The target was an XRE family transcriptional regulator.

Target sequence: MKTLDSFVEEYERIQPEMDVIRAIVDARISQNLTQKQLAERTGINQADISKLENGTRNPSLNLLKRLAEGMGMVLKIEFVPKAKV

Starting binder: SEEEEFKAFAQRAGRFLAFLIAKGEAEKAIEDAEALYEFSEERRRMVYRALRSEARRLLLAYGRGSPEEVERQVDRAVRAVEARVERVARAQ

Modelled complex:
């Protein structure tokens, strides 16, 4: 049986991945683009966009930059301090 | 407040479990969710509602079928999580 501490640790570990994927999907939808249209704009295979958006593949920084350009958006990355527990 | 803090936790927990389900890791989502047995029934229900909402959003965004097909997939997955957690909670 999984403990609550272990549960919390796991979701904290993958939170940045979930946030990046959510940002990509939200950005694409905000620009009224399908996965196919984004693939056409970026030259990225549609299947790879699908795998990225469903979390089966981590994006590189270079891939994130290509996606932002294809969506007509600016990529900004922030590091924020953690609150002490 | 403690209520607001738990609401925030419930949204994050629901999102995490929904992410696992959307990746095709429903069994892992069910196993991980077992830890929720420690919460009150009311608090567990908050997580299930967040999970349902997030899973629906993700599966629709991924193009995983018609809205009707997505609703059936979401219902099946969330009920499996609920059944496991509630069974564990009852056994305590």
């Amino acid at each position: 049986m999984k403990t609550l501490d272990s549960f919390v640790e796991e979701y904290e570990r993958i939170q940045p991945e979930m946030d990046v994927i959510r940002a990509i999907v939200d950005a694409r939808i905000s620009q009224n683009l399908t996965q196919k249209q984004l693939a056409e704009r970026t030259g990225i295979n549609q299947a790879d966009i699908s795998k990225l958006e469903n979390g089966t593949r981590n994006p590189s920084l270079n891939l994130l930059k290509r996606l932002a350009e294809g969506m007509g958006m600016v990529l900004k990355i922030e590091f924020v301090p953690k609150a002490k527990v | 407040s403690e209520e607001e803090e738990f609401k925030a936790f419930a949204q994050r927990a629901g999102r995490f479990l929904a992410f696992l389900i959307a990746k095709g890791e429903a069994e892992k989502a069910i196993e991980d969710a077992e830890a929720l047995y420690e919460f009150s029934e009311e608090r567990r229900r908050m997580v299930y509602r967040a999970l349902r909402s997030e899973a629906r959003r993700l599966l629709l965004a991924y193009g995983r079928g018609s809205p009707e097909e997505v609703e059936r997939q979401v219902d099946r997955a969330v009920r499996a999580v609920e059944a496991r957690v509630e069974r564990v909670a009852r056994a305590q």

Every structure and every effect on binding here was computed with a predictive model, and none was measured.

The first variant was L17Y, in binder helix 1, where the leucine rested against target F7. My guess from the prediction is that it greatly weakened binding. The model could not place the variant reliably, but tyrosine may have been too large and polar for the space beside F7. The starting design remained the parent.

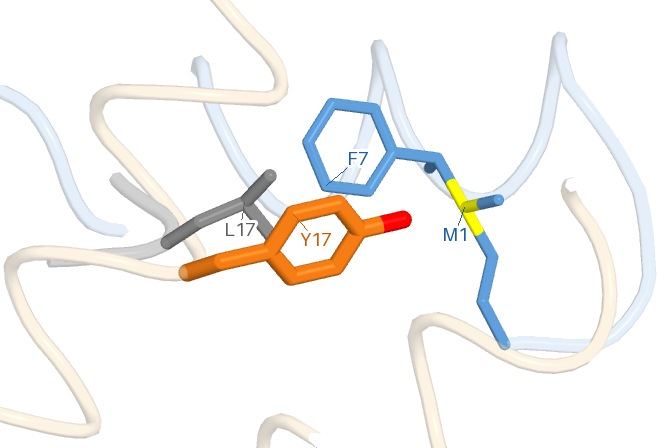
L17Y with target M1 and F7, showing the old side chain in gray, the new one in orange and target residues in blue. The close-ups each come from a single predicted structure, whose polar contacts are dashed; some don't hold up in repeat predictions, and the text doesn't count them.

K23L replaced a helix 1 lysine that only grazed target N54 and G55. By the model's reckoning, this variant was a much weaker binder than the parent. No trustworthy complex emerged, and such light contacts hardly explained the loss, though leucine may have suited these polar surroundings poorly.

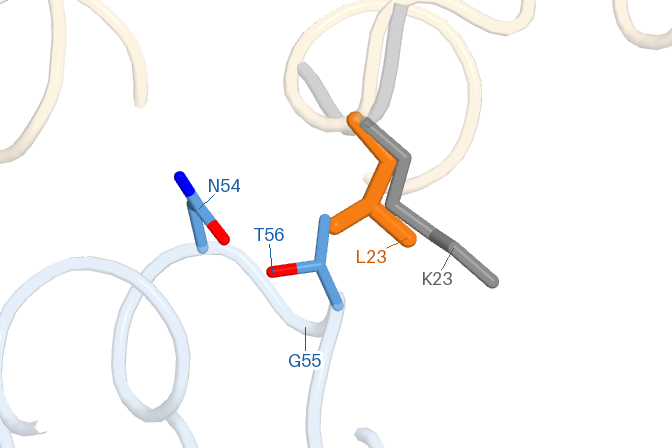
K23L laid onto the parent's pose, with target N54, G55 and T56.

E54W changed a helix 3 glutamate that formed a salt bridge with target R22. Predicted affinity declined. The binding geometry was uncertain, but a likely cost was the loss of a negative charge opposite that arginine.

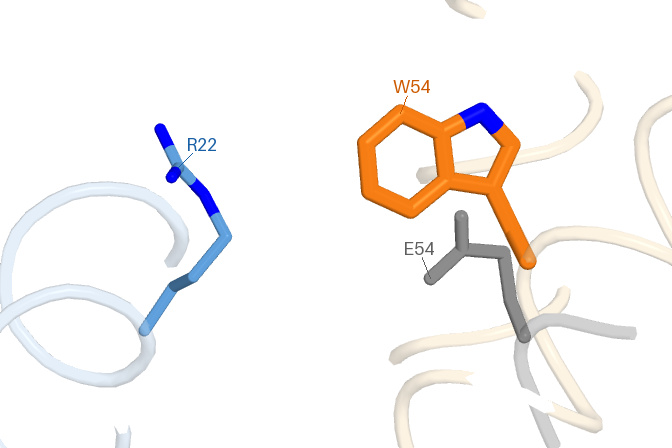
E54W with target R22.

K23H put histidine in place of the lysine near target N54 and G55. Under this substitution, modelled binding was essentially unaffected, and the parent was kept. The histidine lay against N54 and hydrogen-bonded to the target backbone at E53 and N54, while binder R15 picked up packing with target R22. Together with K23L, this suggested that position 23 preferred a side chain able to hydrogen-bond.

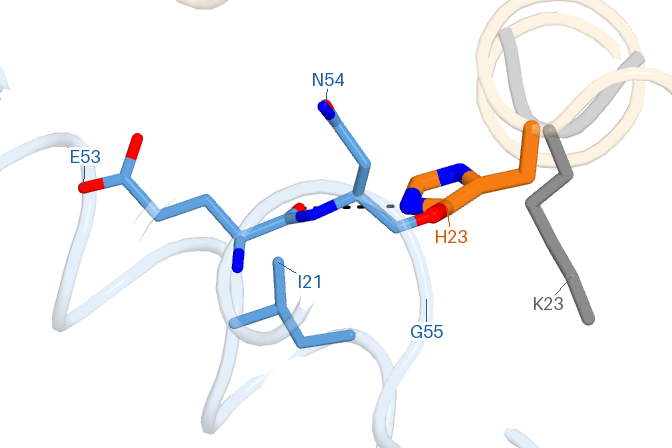
K23H with target I21, E53, N54 and G55.

E34R reversed the charge of a helix 2 residue that touched target M1. In this model, it appeared to leave the binder far worse at binding. There was no dependable pose to inspect, though repulsion from nearby target K2 was a plausible cause.

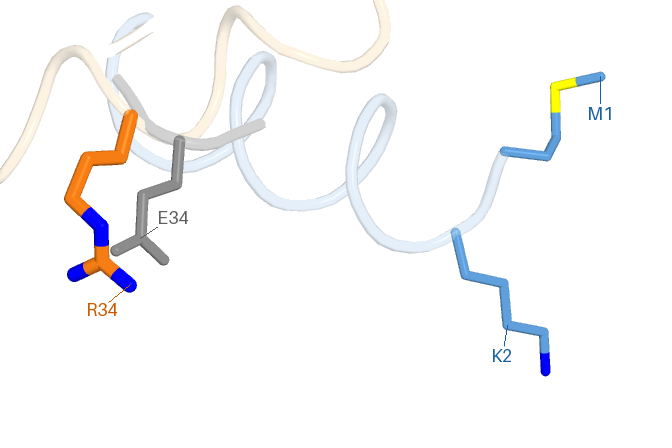
E34R with target M1 and K2.

F16L altered the helix 1 phenylalanine nestled among target F7, E10, Y11, I14 and M18. The forecast was that recognition of the target would deteriorate. The model settled on no clear arrangement, but leucine probably could not cover the broad patch that the ring had spanned.

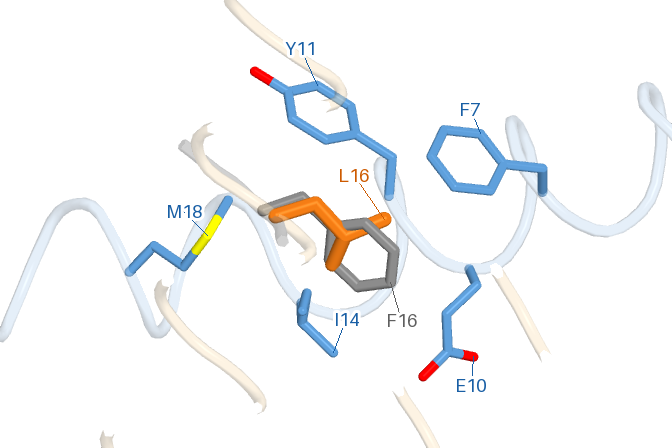
F16L with target F7, E10, Y11, I14 and M18.

D32L replaced a helix 2 aspartate that lay against target K2 and F7 and made a salt bridge with K2. Going by the prediction, I would say it strengthened binding greatly, and it became the parent. The leucine contacted target K2, F7 and E10. Binder K28 traded its proximity to target K2 for packing with E10, binder E34 hydrogen-bonded to the K2 backbone, and binder R15 packed against target R22. A nonpolar neighbour for F7, with less negative charge near E10, probably outweighed the lost salt bridge.

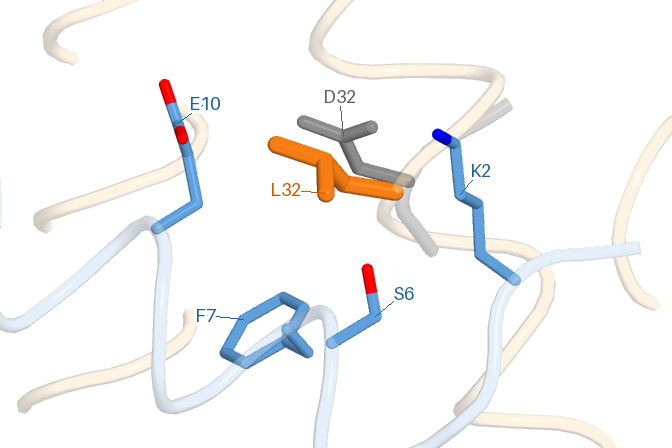
D32L with target K2, S6, F7 and E10.

A22H enlarged a helix 1 alanine that just brushed target N54. The model rated the variant about as good a binder as the parent, so it was not kept. The histidine packed against N54 and binder R57 and Y62 gained contacts, but binder F9 lost target L4 and binder E34 lost its backbone bond to target K2. These changes may have cancelled out.

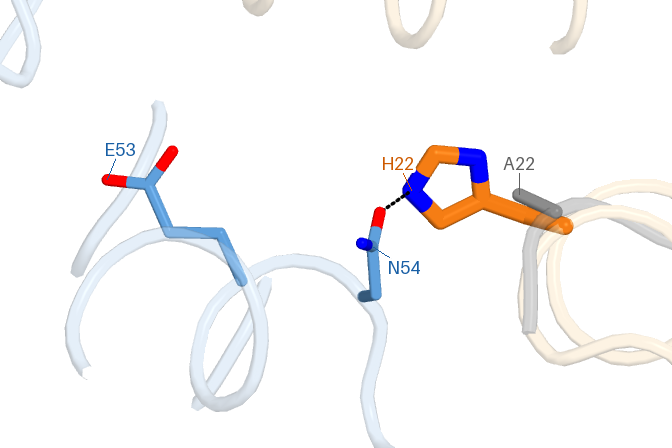
A22H with target E53 and N54.

L20S changed a helix 1 leucine that scarcely reached target I14. Computed affinity fell sharply from the parent's. Serine was just as marginal a contact. Binder R12 gained a hydrogen bond to target Y11 and binder F19 reached target G55, while the same F9 and E34 contacts disappeared as with A22H. Since that variant tolerated those losses, the contacts did not explain this result. Perhaps the leucine supported the binder's own fold.

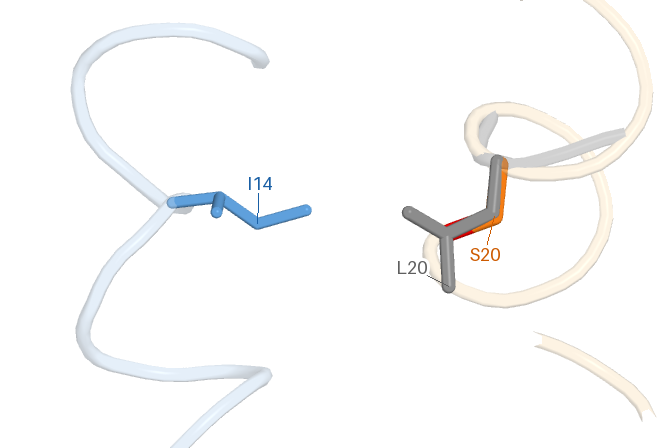
L20S with target I14.

Y62L replaced a helix 3 tyrosine that leaned on target E53 and N54 and hydrogen-bonded to the E53 backbone. Under Y62L, predicted binding was better, and it was carried forward alongside D32L. Leucine kept only the E53 packing, but binder A61 now met target I29, and target R22 gained packing from binder E54 and a backbone hydrogen bond with binder R15. The smaller side chain may have let helix 3 settle closer.

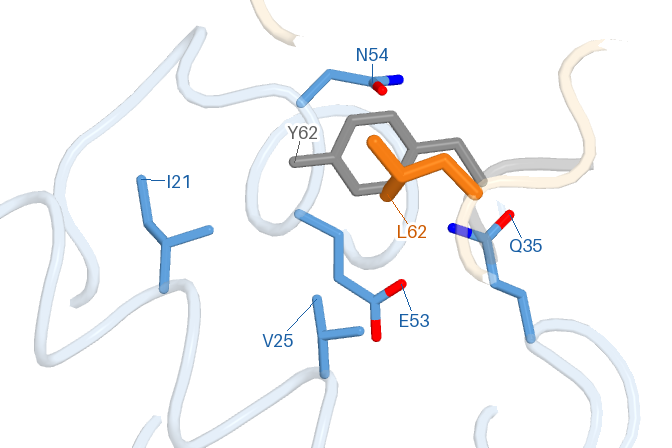
Y62L with target I21, V25, Q35, E53 and N54.

R15Y changed a helix 1 arginine that touched target R22 and shared a backbone hydrogen bond with it, despite their like charges. In the model, the binder appeared no better or worse at binding, and the parent stood. Tyrosine packed against target M18 and R22 and hydrogen-bonded to the M18 backbone, while binder E54 lost its packing with R22. Relief of repulsion may have been offset by the interactions given up.

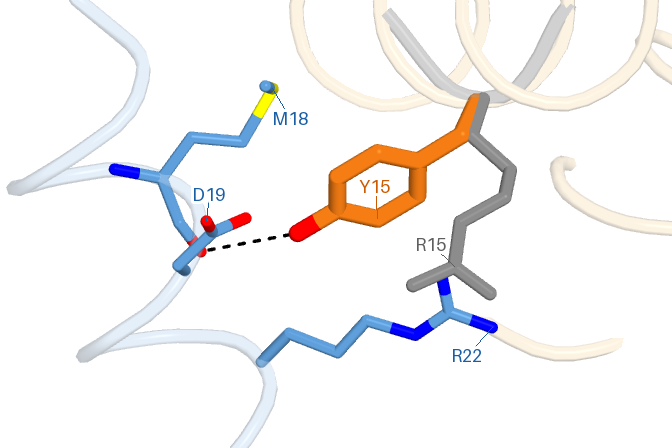
R15Y with target M18, D19 and R22.

F19L replaced the helix 1 ring that covered target I14, M18 and I21. With this substitution, recognition was expected to deteriorate severely. Leucine reached only M18, and target R22 lost its backbone bond with binder R15 and its packing with binder E54. Hydrophobicity alone seemed insufficient without the ring's reach.

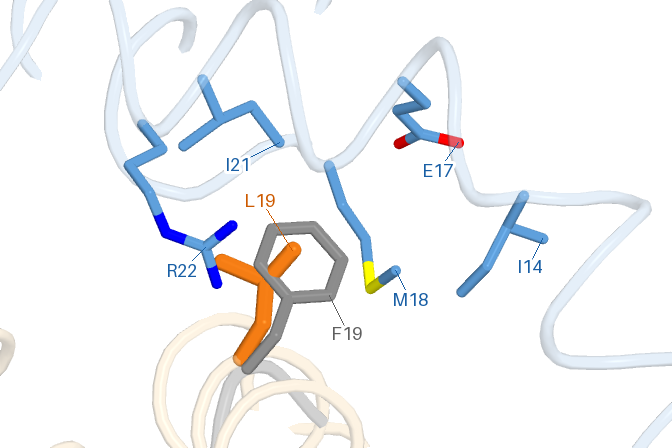
F19L with target I14, E17, M18, I21 and R22.

Q92W altered the binder's C-terminal glutamine, which made glancing contact with target M1. My reading of the prediction is that binding stayed about the same, and the variant was not retained. Tryptophan did pack against M1, but contact between two presumably mobile chain ends may have been worth little.

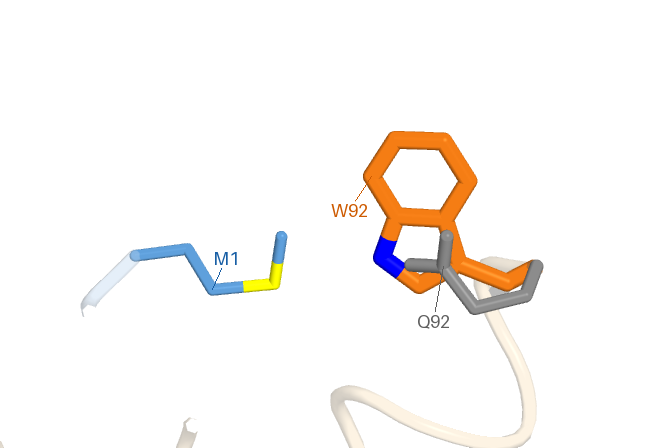
Q92W with target M1.

F19N put a polar amide where the phenylalanine met target I14, M18 and I21. By the model's estimate, this was a far weaker binder than the parent. Asparagine touched M18 and hydrogen-bonded to target R22, and binder Q92 met target M1, but the same R22 interactions vanished as with F19L. Both variants pointed to a need to cover I14 and I21, which a new hydrogen bond apparently could not replace.

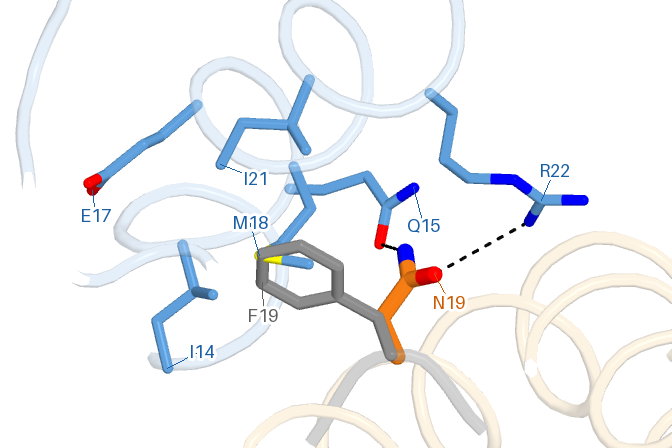
F19N with target I14, Q15, E17, M18, I21 and R22.

R57Y replaced a helix 3 arginine that formed a salt bridge with target D26 but sat near the positive charge of target R22. Predicted affinity improved, making this the new parent. Tyrosine packed against both residues and hydrogen-bonded to D26, although R22 lost its backbone bond with binder R15 and its packing with binder E54. The neutral ring probably removed repulsion while preserving a polar link to D26.

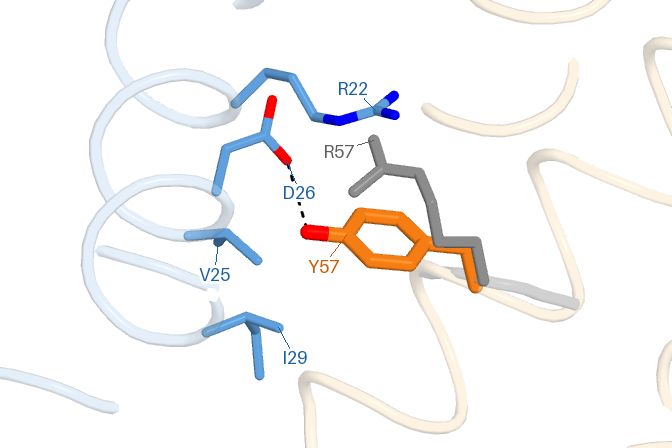
R57Y with target R22, V25, D26 and I29.

Y57P swapped that tyrosine, with its contacts to target R22 and D26, for proline. Under Y57P, modelled binding was worse, so tyrosine stayed. Proline made no consistent contact with the target. Binder L32, A35 and L58 gained some packing, but binder F9 lost target L4, and binder E34 and A35 lost their hydrogen bonds to the target K2 backbone. The missing ring was a likely cause, and proline may also have distorted helix 3.

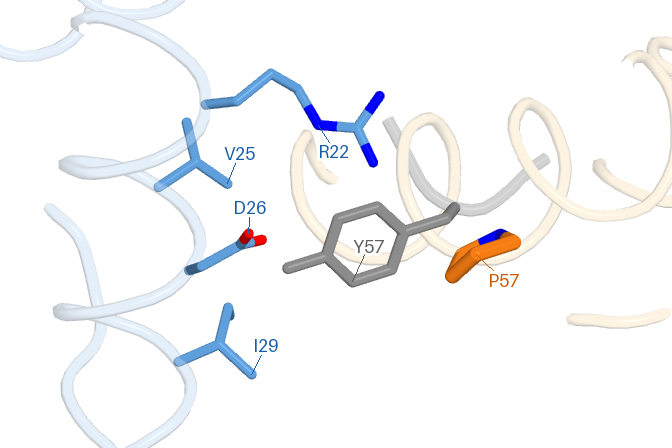
Y57P with target R22, V25, D26 and I29.

The best design combined D32L, R57Y and Y62L. It had a confidently modelled interface and was predicted to bind far better than the start.

Its sequence: SEEEEFKAFAQRAGRFLAFLIAKGEAEKAIELAEALYEFSEERRRMVYRALRSEARYLLLALGRGSPEEVERQVDRAVRAVEARVERVARAQ

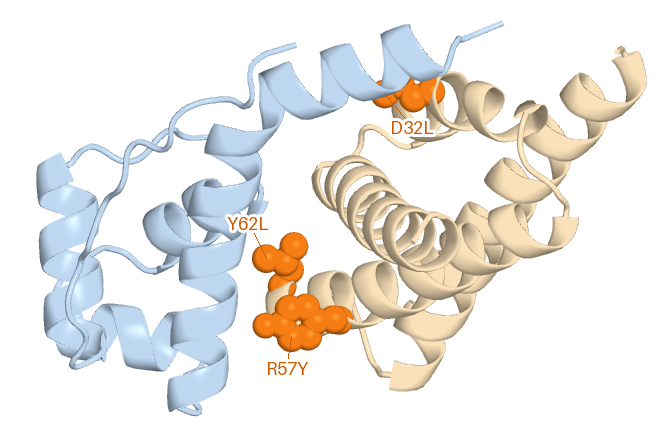
The whole final complex, with the target in pale blue, the binder in pale orange and the side chains that differ from the start as orange spheres.

Overall, the predictions favored a hydrophobic binder face over target F7, I14, M18 and I21, with phenylalanine at binder positions 16 and 19 and leucine at 17 and 32. Leucine at 20 also mattered despite its minimal contact. Around that core, they favored binder glutamates at 34, near target K2, and at 54, opposite target R22, along with tyrosine at 57 against target R22 and D26, leucine at 62, and a polar lysine or histidine at 23. They argued against shrinking the central rings, putting tyrosine at 17, reversing the charge at 34 or placing proline at 57. Larger side chains at the fringe positions 22 and 92 added contacts but brought no predicted benefit.